Scientist: The target is RelE, an addiction module toxin from Burkholderiales: MAALKVVKTDQFLADLEDVVMFIAQDNVLAAIDMEQHVHSQVDSLVDPNFPRRIGRVPGTLELVVHPNYVVVLQQTNTTVTAFNVLHVARQYP

The starting binder is a nanobody: EVQLVESGGGVVQPGGSLRLSCAASGFLIRDTYMYWYRQAAGIERELIAAISRFGRTKYVDSVKGRFTISRDNSENTMYLQMNSLRAEDTGLYYCARVEPAGTSTGYPGPPYLSWGQGTLVTVSS

Computed backbone of the complex, before any changes:
């Protein structure tokens, strides 16, 4: 399977900013490390074999980036799109 | 190369107002998270306000509703409007940014905060 194109939506970027701002209340440097980590994990989705699981919302996939956070994905044959970052315990469909 | 220069501090009565400025150089403030910290005597610096790249803002509870963070991207300057000042607001105020080179292989250790020398706010009756 060929490499996927990775797309990050404006909502994904905004959700990630909210996570960073929330973590920064306790530790600004850890918040920036988390942002870099999430971007790196999403960028790895170019590889179709990089793990992604069936999402809680029908028709979506999820990338687990932290025990408390998942990235909501939608994937076609050519493209994987990151739509949201959700807190596992606080943000349910 | 990165510089942050705080100004606008002074002596004010309780209930008064001050506006702090943070002039930035060496980077564009629109491209990064920016923070205000304060430090009272005998206490560690505490984060009090933040503004994101998209302009979203966040405040600690003790200043929420009284302080407003903003920025002027054309002047590369961030502001903190402080209203209804209280004695417990007395301290040194710093603007800050996380240094992106802190994750670089050319520097030891994790990323770190970059900030200026601070501006003093004194709230006294």
């Amino acid at each position: 399977m060929a490499a996927l194109k990775v797309v990050k939506t404006d909502q994904f970027l905004a959700d990630l900013e909210d996570v960073v701002m929330f973590i920064a209340q306790d530790n600004v440097l850890a918040a920036i490390d988390m942002e870099q980590h999430v971007h790196s994990q999403v960028d790895s989705l170019v590889d179709p074999n990089f793990p992604r699981r069936i999402g809680r919302v029908p028709g979506t996939l999820e990338l687990v980036v932290h025990p408390n956070y998942v990235v909501v994905l939608q994937q076609t044959n050519t493209t994987v799109t990151a739509f949201n970052v959700l807190h596992v315990a606080r943000q349910y469909p | 190369e990165v510089q942050l220069v705080e100004s606008g501090g002074g002596v004010v009565q309780p209930g008064g107002s001050l506006r702090l400025s943070c002039a930035a150089s060496g980077f564009l403030i629109r491209d990064t998270y920016m923070y205000w910290y304060r430090q009272a005597a005998g206490i560690e610096r505490e984060l009090i306000a933040a503004i994101s790249r998209f302009g979203r803002t966040k405040y600690v509870d003790s200043v929420k509703g009284r302080f407003t963070i903003s920025r002027d991207n054309s002047e590369n300057t961030m502001y903190l409007q402080m209203n209804s000042l209280r004695a417990e607001d007395t301290g040194l105020y710093y603007c800050a940014r996380v240094e992106p080179a802190g994750t670089s292989t050319g520097y030891p250790g994790p990323p770190y905060l970059s900030w200026g020398q601070g501006t003093l706010v004194t709230v006294s009756s």

Where do they meet?

Colleague: On a helical surface of RelE, where hydrophobic Val20, Met21, Val28, Leu29 and Ile32 lie among acidic Glu17, Asp18, Asp33 and Glu35. All three of the binder's CDR loops contribute. Numbering is sequential along each chain, not by an antibody scheme. Every structure and binding effect here is computed, not measured.

Scientist: Does the binder swap Tyr112→Arg make binding tighter or looser?

Colleague: Looser than the start, by prediction. Tyr112 in CDR3 only grazes target Leu29, and with arginine the model cannot place the binder reliably. So faint a contact doesn't explain the loss.

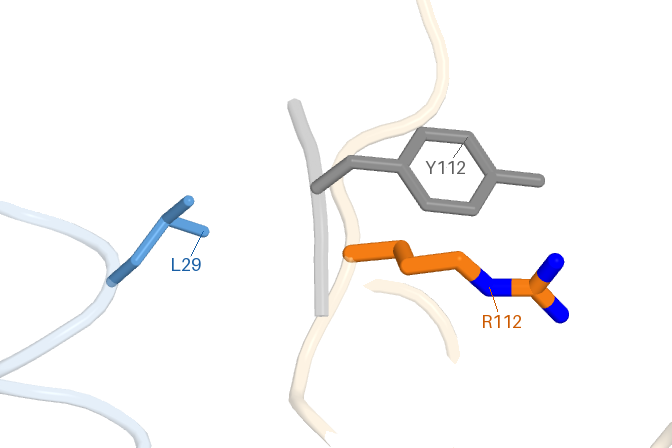
Tyr112→Arg beside target Leu29, with the old side chain gray, the new one orange and target residues blue. Each close-up shows one of several predicted models, with close polar atoms joined by dashes; the description keeps to bonds found in a majority of the models.

Scientist: Should Arg53→Asn + Pro111→Lys go into affinity maturation?

Colleague: No; predicted binding falls sharply. Arg53 in CDR2 forms salt bridges with target Glu17 and Glu35, and Pro111 in CDR3 rests against target Asp33. Asparagine cannot keep those charge pairs, but the variant's placement is uncertain and either swap could be responsible.

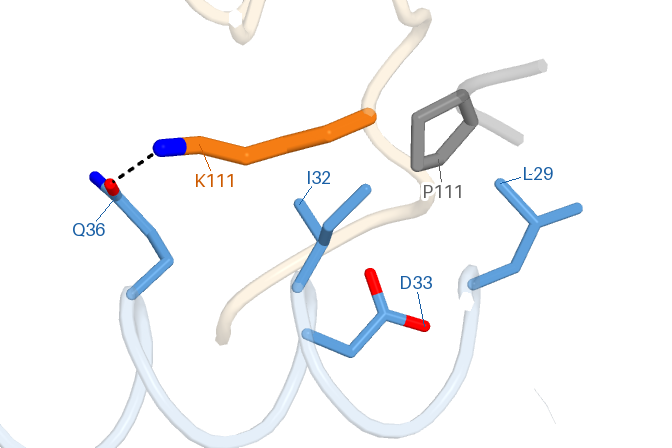
Pro111→Lys with target Leu29, Ile32, Asp33 and Gln36.

Scientist: Would Val98→Lys be a step backward?

Colleague: Yes, modelled binding worsens greatly. Val98 in CDR3 nestles against target Leu29 and Ile32. No dependable complex emerges with lysine, plausibly because a long, charged side chain suits that hydrophobic patch poorly.

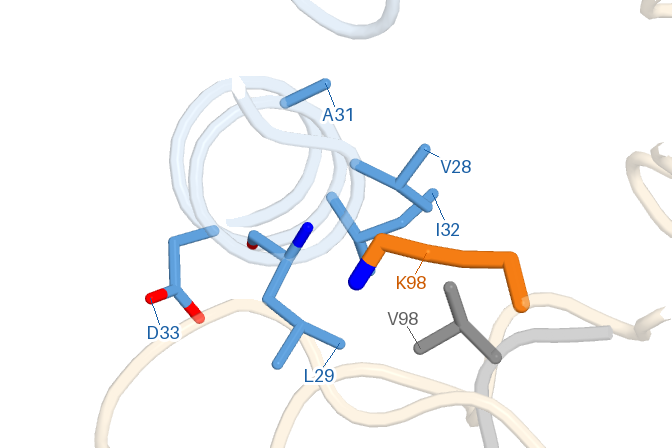
Val98→Lys laid onto the earlier pose, with target Val28, Leu29 and Ile32.

Scientist: Does Thr103→Ser strengthen, weaken or preserve binding?

Colleague: Preserves it, by this estimate. Neither side chain at this CDR3 position touches the target consistently, though binder Pro111 loses its contact with target Asp33. The swap isn't kept.

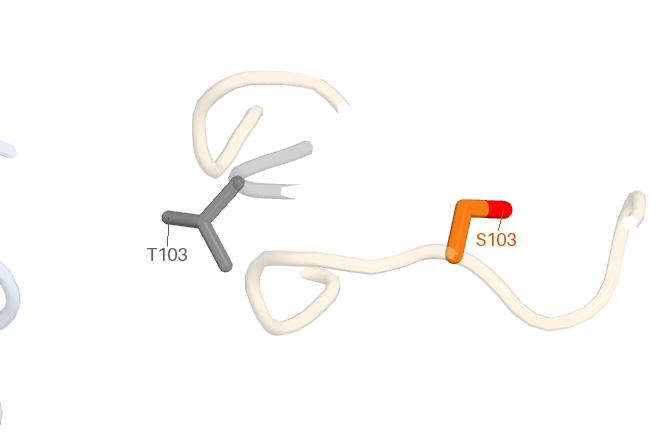
Thr103→Ser, with the old binder laid onto the new pose and no target residue near enough to draw.

Scientist: Is binding lost with Tyr35→Glu + Phe54→Asn?

Colleague: Yes, it is predicted to decline steeply. Binder Tyr35 covers target Val28, while binder Phe54 lies against target Leu13, Ala14 and Glu17. Replacing both rings with smaller polar groups probably costs packing, although no trustworthy structure shows what happens.

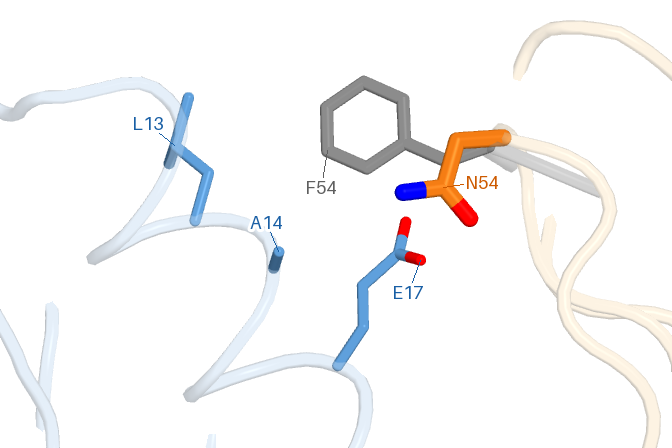
Phe54→Asn laid onto the earlier pose, with target Leu13, Ala14 and Glu17.

Scientist: Does the Val98→Met variant bind more tightly or more loosely?

Colleague: Far more loosely in the prediction, with no settled binding position. Methionine is hydrophobic, so that property alone isn't enough beside target Leu29 and Ile32. Taken with lysine, it suggests that this spot needs valine's short, branched shape.

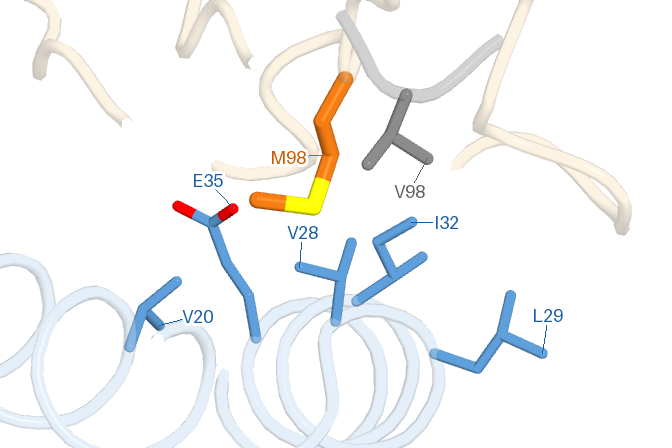
Val98→Met with target Val20, Val28, Leu29, Ile32 and Glu35.

Scientist: Should Phe54→Lys + Thr103→Lys be carried forward?

Colleague: No; the pair is expected to undermine binding, and its contacts are unresolved. Binder Thr103 has no steady partner to lose, so I suspect the removal of the ring from beside target Leu13 and Ala14. The swaps aren't separated, though.

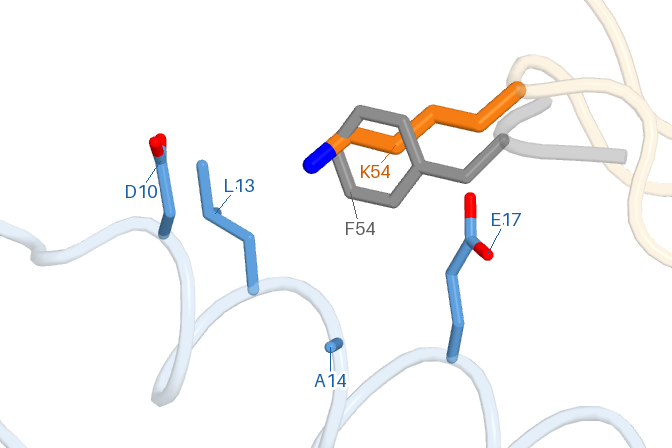
Phe54→Lys with target Asp10, Leu13, Ala14 and Glu17.

Scientist: Would Tyr33→Met + Phe54→Arg set the binder back?

Colleague: Yes, a long way, according to the model, which finds no convincing arrangement. Tyr33 in CDR1 contacts target Glu17, Val20, Met21 and Ile32 and hydrogen-bonds to target Glu35. Methionine lacks both its ring and its hydroxyl, and binder Phe54's ring goes too. Either loss could matter.

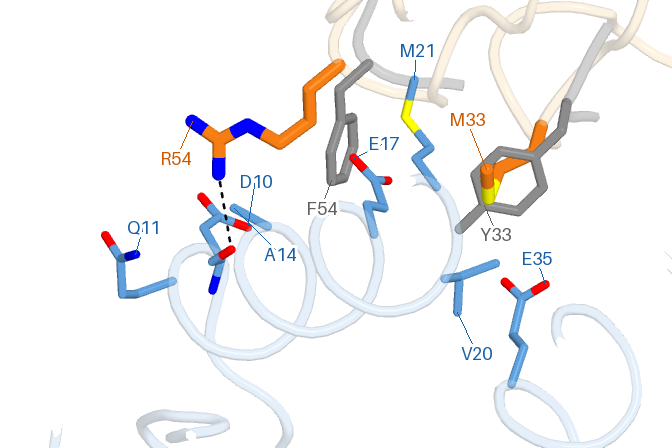
Tyr33→Met + Phe54→Arg with target Ala14, Glu17, Val20, Met21 and Glu35.

Scientist: What is your best estimate for Tyr35→Arg?

Colleague: It greatly weakens binding, by this estimate, and leaves the binder's position in doubt. Target Val28 offers this CDR1 tyrosine a nonpolar surface, which would presumably do little to accommodate arginine's charge.

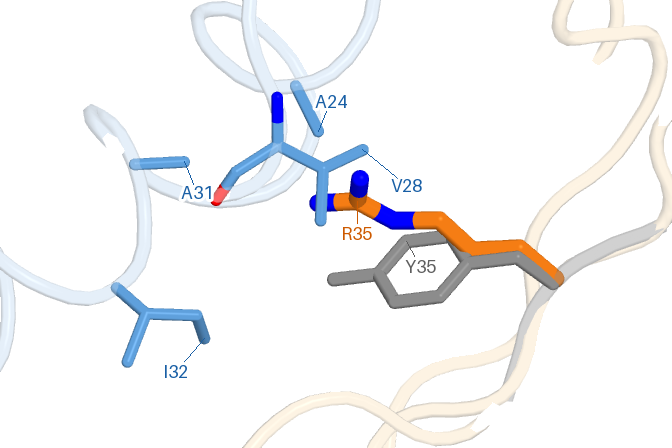
Tyr35→Arg laid onto the earlier pose, with target Ala24, Val28, Ala31 and Ile32.

Scientist: Is binding lost with Arg56→Ile + Tyr112→His?

Colleague: Yes, computed binding drops heavily. Isoleucine cannot replace the salt bridge from binder Arg56 to target Asp18. But binder Tyr112, near target Leu29, also changes, and with no reliable structure I can't divide the blame.

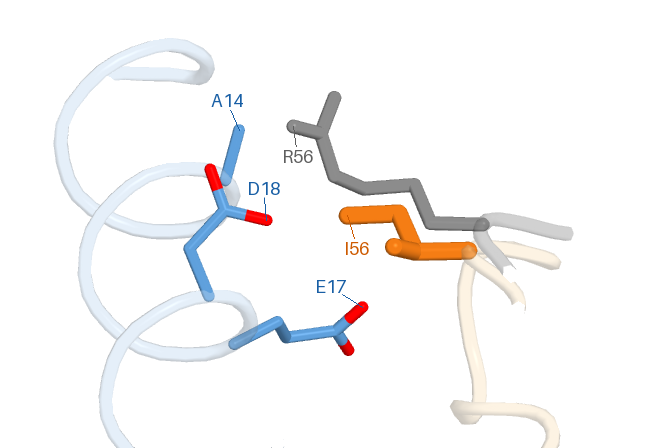
Arg56→Ile with target Ala14, Glu17 and Asp18.

Scientist: Is binding tighter or looser with Tyr35→Ile?

Colleague: Much looser, as modelled, and no clear complex forms. Isoleucine is nonpolar yet fares poorly, as arginine does, so I infer that covering target Val28 takes the reach or flat shape of the ring.

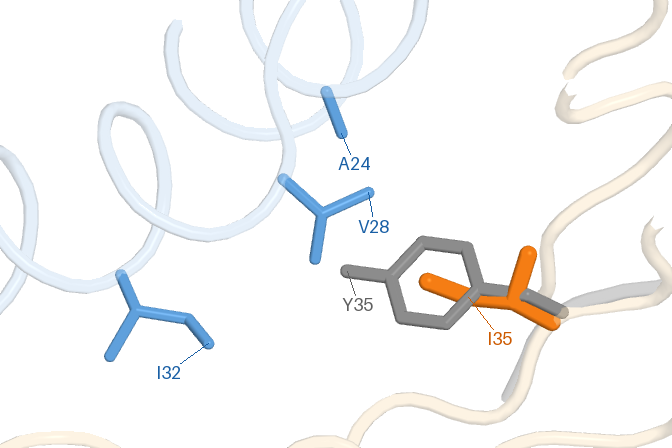
Tyr35→Ile with target Ala24, Val28 and Ile32.

Scientist: Should Tyr35→Ile + Pro111→Phe go into the maturation round?

Colleague: No; predicted binding suffers badly. The swaps alter the residues facing target Val28 and Asp33, and the new contacts can't be read. Tyr35→Ile is already damaging alone, so this says little about phenylalanine. The start remains the best design so far.

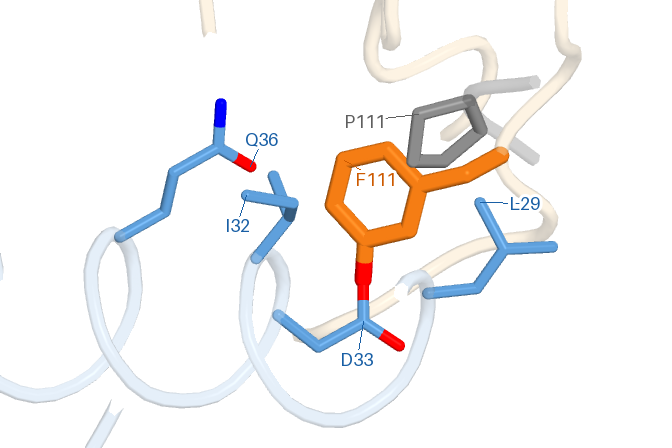
Pro111→Phe with target Leu29, Ile32, Asp33 and Gln36.

Scientist: Would Lys58→Asn be a step backward?

Colleague: No, a predicted step forward. Lys58 in CDR2 lies along target Met21 and Gln25, whereas asparagine hydrogen-bonds to Met21's backbone. That short, directional contact may outweigh the lost packing, including that of binder Ser52 against target Glu17. This becomes the best design so far.

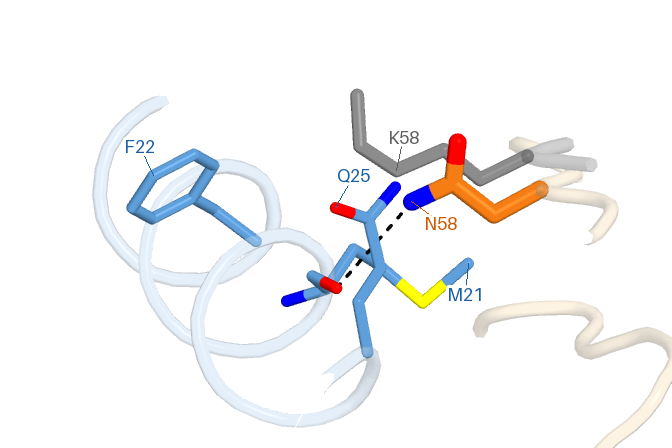
Lys58→Asn with target Met21, Phe22 and Gln25.

Scientist: On that background, does Arg56→Lys + Thr57→Trp strengthen, weaken or preserve binding?

Colleague: Preserves it, by this estimate. Lysine retains the packing and salt bridge with target Asp18 and adds a hydrogen bond to target Ala14's backbone. Tryptophan, like threonine, merely brushes target Met21. Keeping the positive charge may be what counts. Neither swap is adopted.

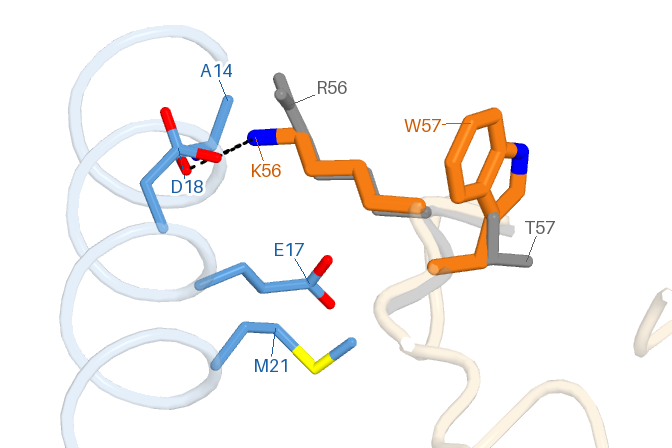
Arg56→Lys + Thr57→Trp with target Ala14, Glu17, Asp18 and Met21.

Scientist: Is binding lost with Pro100→Arg + Pro111→Leu?

Colleague: No, the model predicts a gain. In CDR3, Pro100 hardly reaches target Gln36, but arginine hydrogen-bonds to it. Leucine keeps Pro111's contact with target Asp33 and extends onto target Ile32, a natural hydrophobic partner. Either could explain the gain, and both join Asn58 in the best design so far.

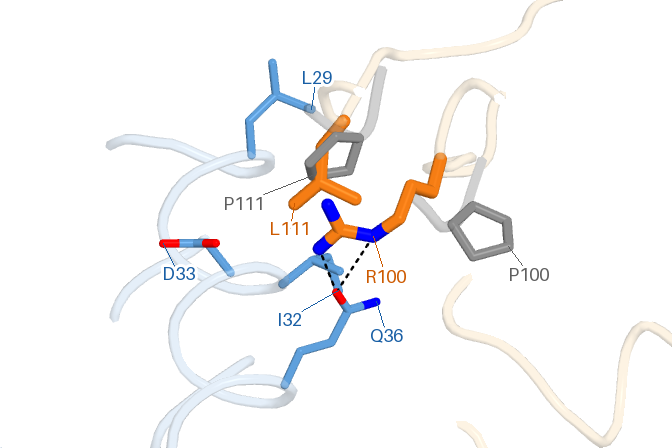
Pro100→Arg + Pro111→Leu with target Leu29, Ile32, Asp33 and Gln36.

Scientist: Does the Arg53→Pro + Asn58→Thr variant bind more tightly or more loosely than that?

Colleague: More tightly, by prediction, so both swaps stay. Proline only skims target Glu17, giving up Arg53's backbone hydrogen bond to it and the salt bridges to target Glu17 and Glu35. Threonine still sits against target Met21, but without asparagine's hydrogen bond. Elsewhere, binder Tyr33 loses its hydrogen bond to target Glu35, while binder Arg100 gains a salt bridge with target Asp33. That bridge may help, but the contacts don't fully explain the improvement.

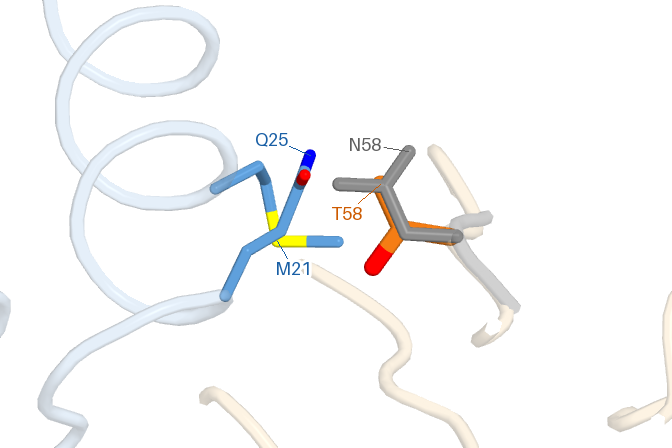
Asn58→Thr with target Met21 and Gln25.

Scientist: Which design ranks best overall?

Colleague: That one, which carries Arg53→Pro + Lys58→Thr + Pro100→Arg + Pro111→Leu. Its interface is modelled with confidence, and it is predicted to bind far better than the start: EVQLVESGGGVVQPGGSLRLSCAASGFLIRDTYMYWYRQAAGIERELIAAISPFGRTTYVDSVKGRFTISRDNSENTMYLQMNSLRAEDTGLYYCARVERAGTSTGYPGPLYLSWGQGTLVTVSS

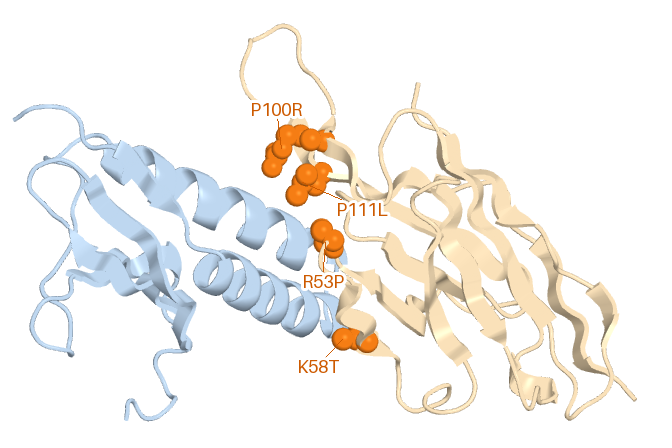
The final complex, with the target pale blue, the binder pale orange and side chains that differ from the start as orange spheres.

Scientist: So what does this target want from a binder?

Colleague: The predictions favor a closely fitted nonpolar center. On the binder, that means aromatic Tyr33 over target Val20, Met21 and Ile32, Tyr35 over target Val28, and Phe54 by target Leu13 and Ala14, with compact Val98 against target Leu29 and Ile32. The evidence is clearest for Tyr35 and Val98, which are each swapped alone.

Around that center, they favor partners for the target's polar groups: binder Ser52 for Glu17, a positive side chain at binder position 56 for Asp18, and binder Arg100 for Asp33 and Gln36. The binder's Arg100 and Leu111 are supported only as a pair, as are its Pro53 and Thr58.

They argue against lengthening binder Val98, removing the interface rings, or putting arginine in place of binder Tyr112. Although the site is acidic, positive charge appears useful where it meets a specific acid, and costly where it replaces nonpolar packing.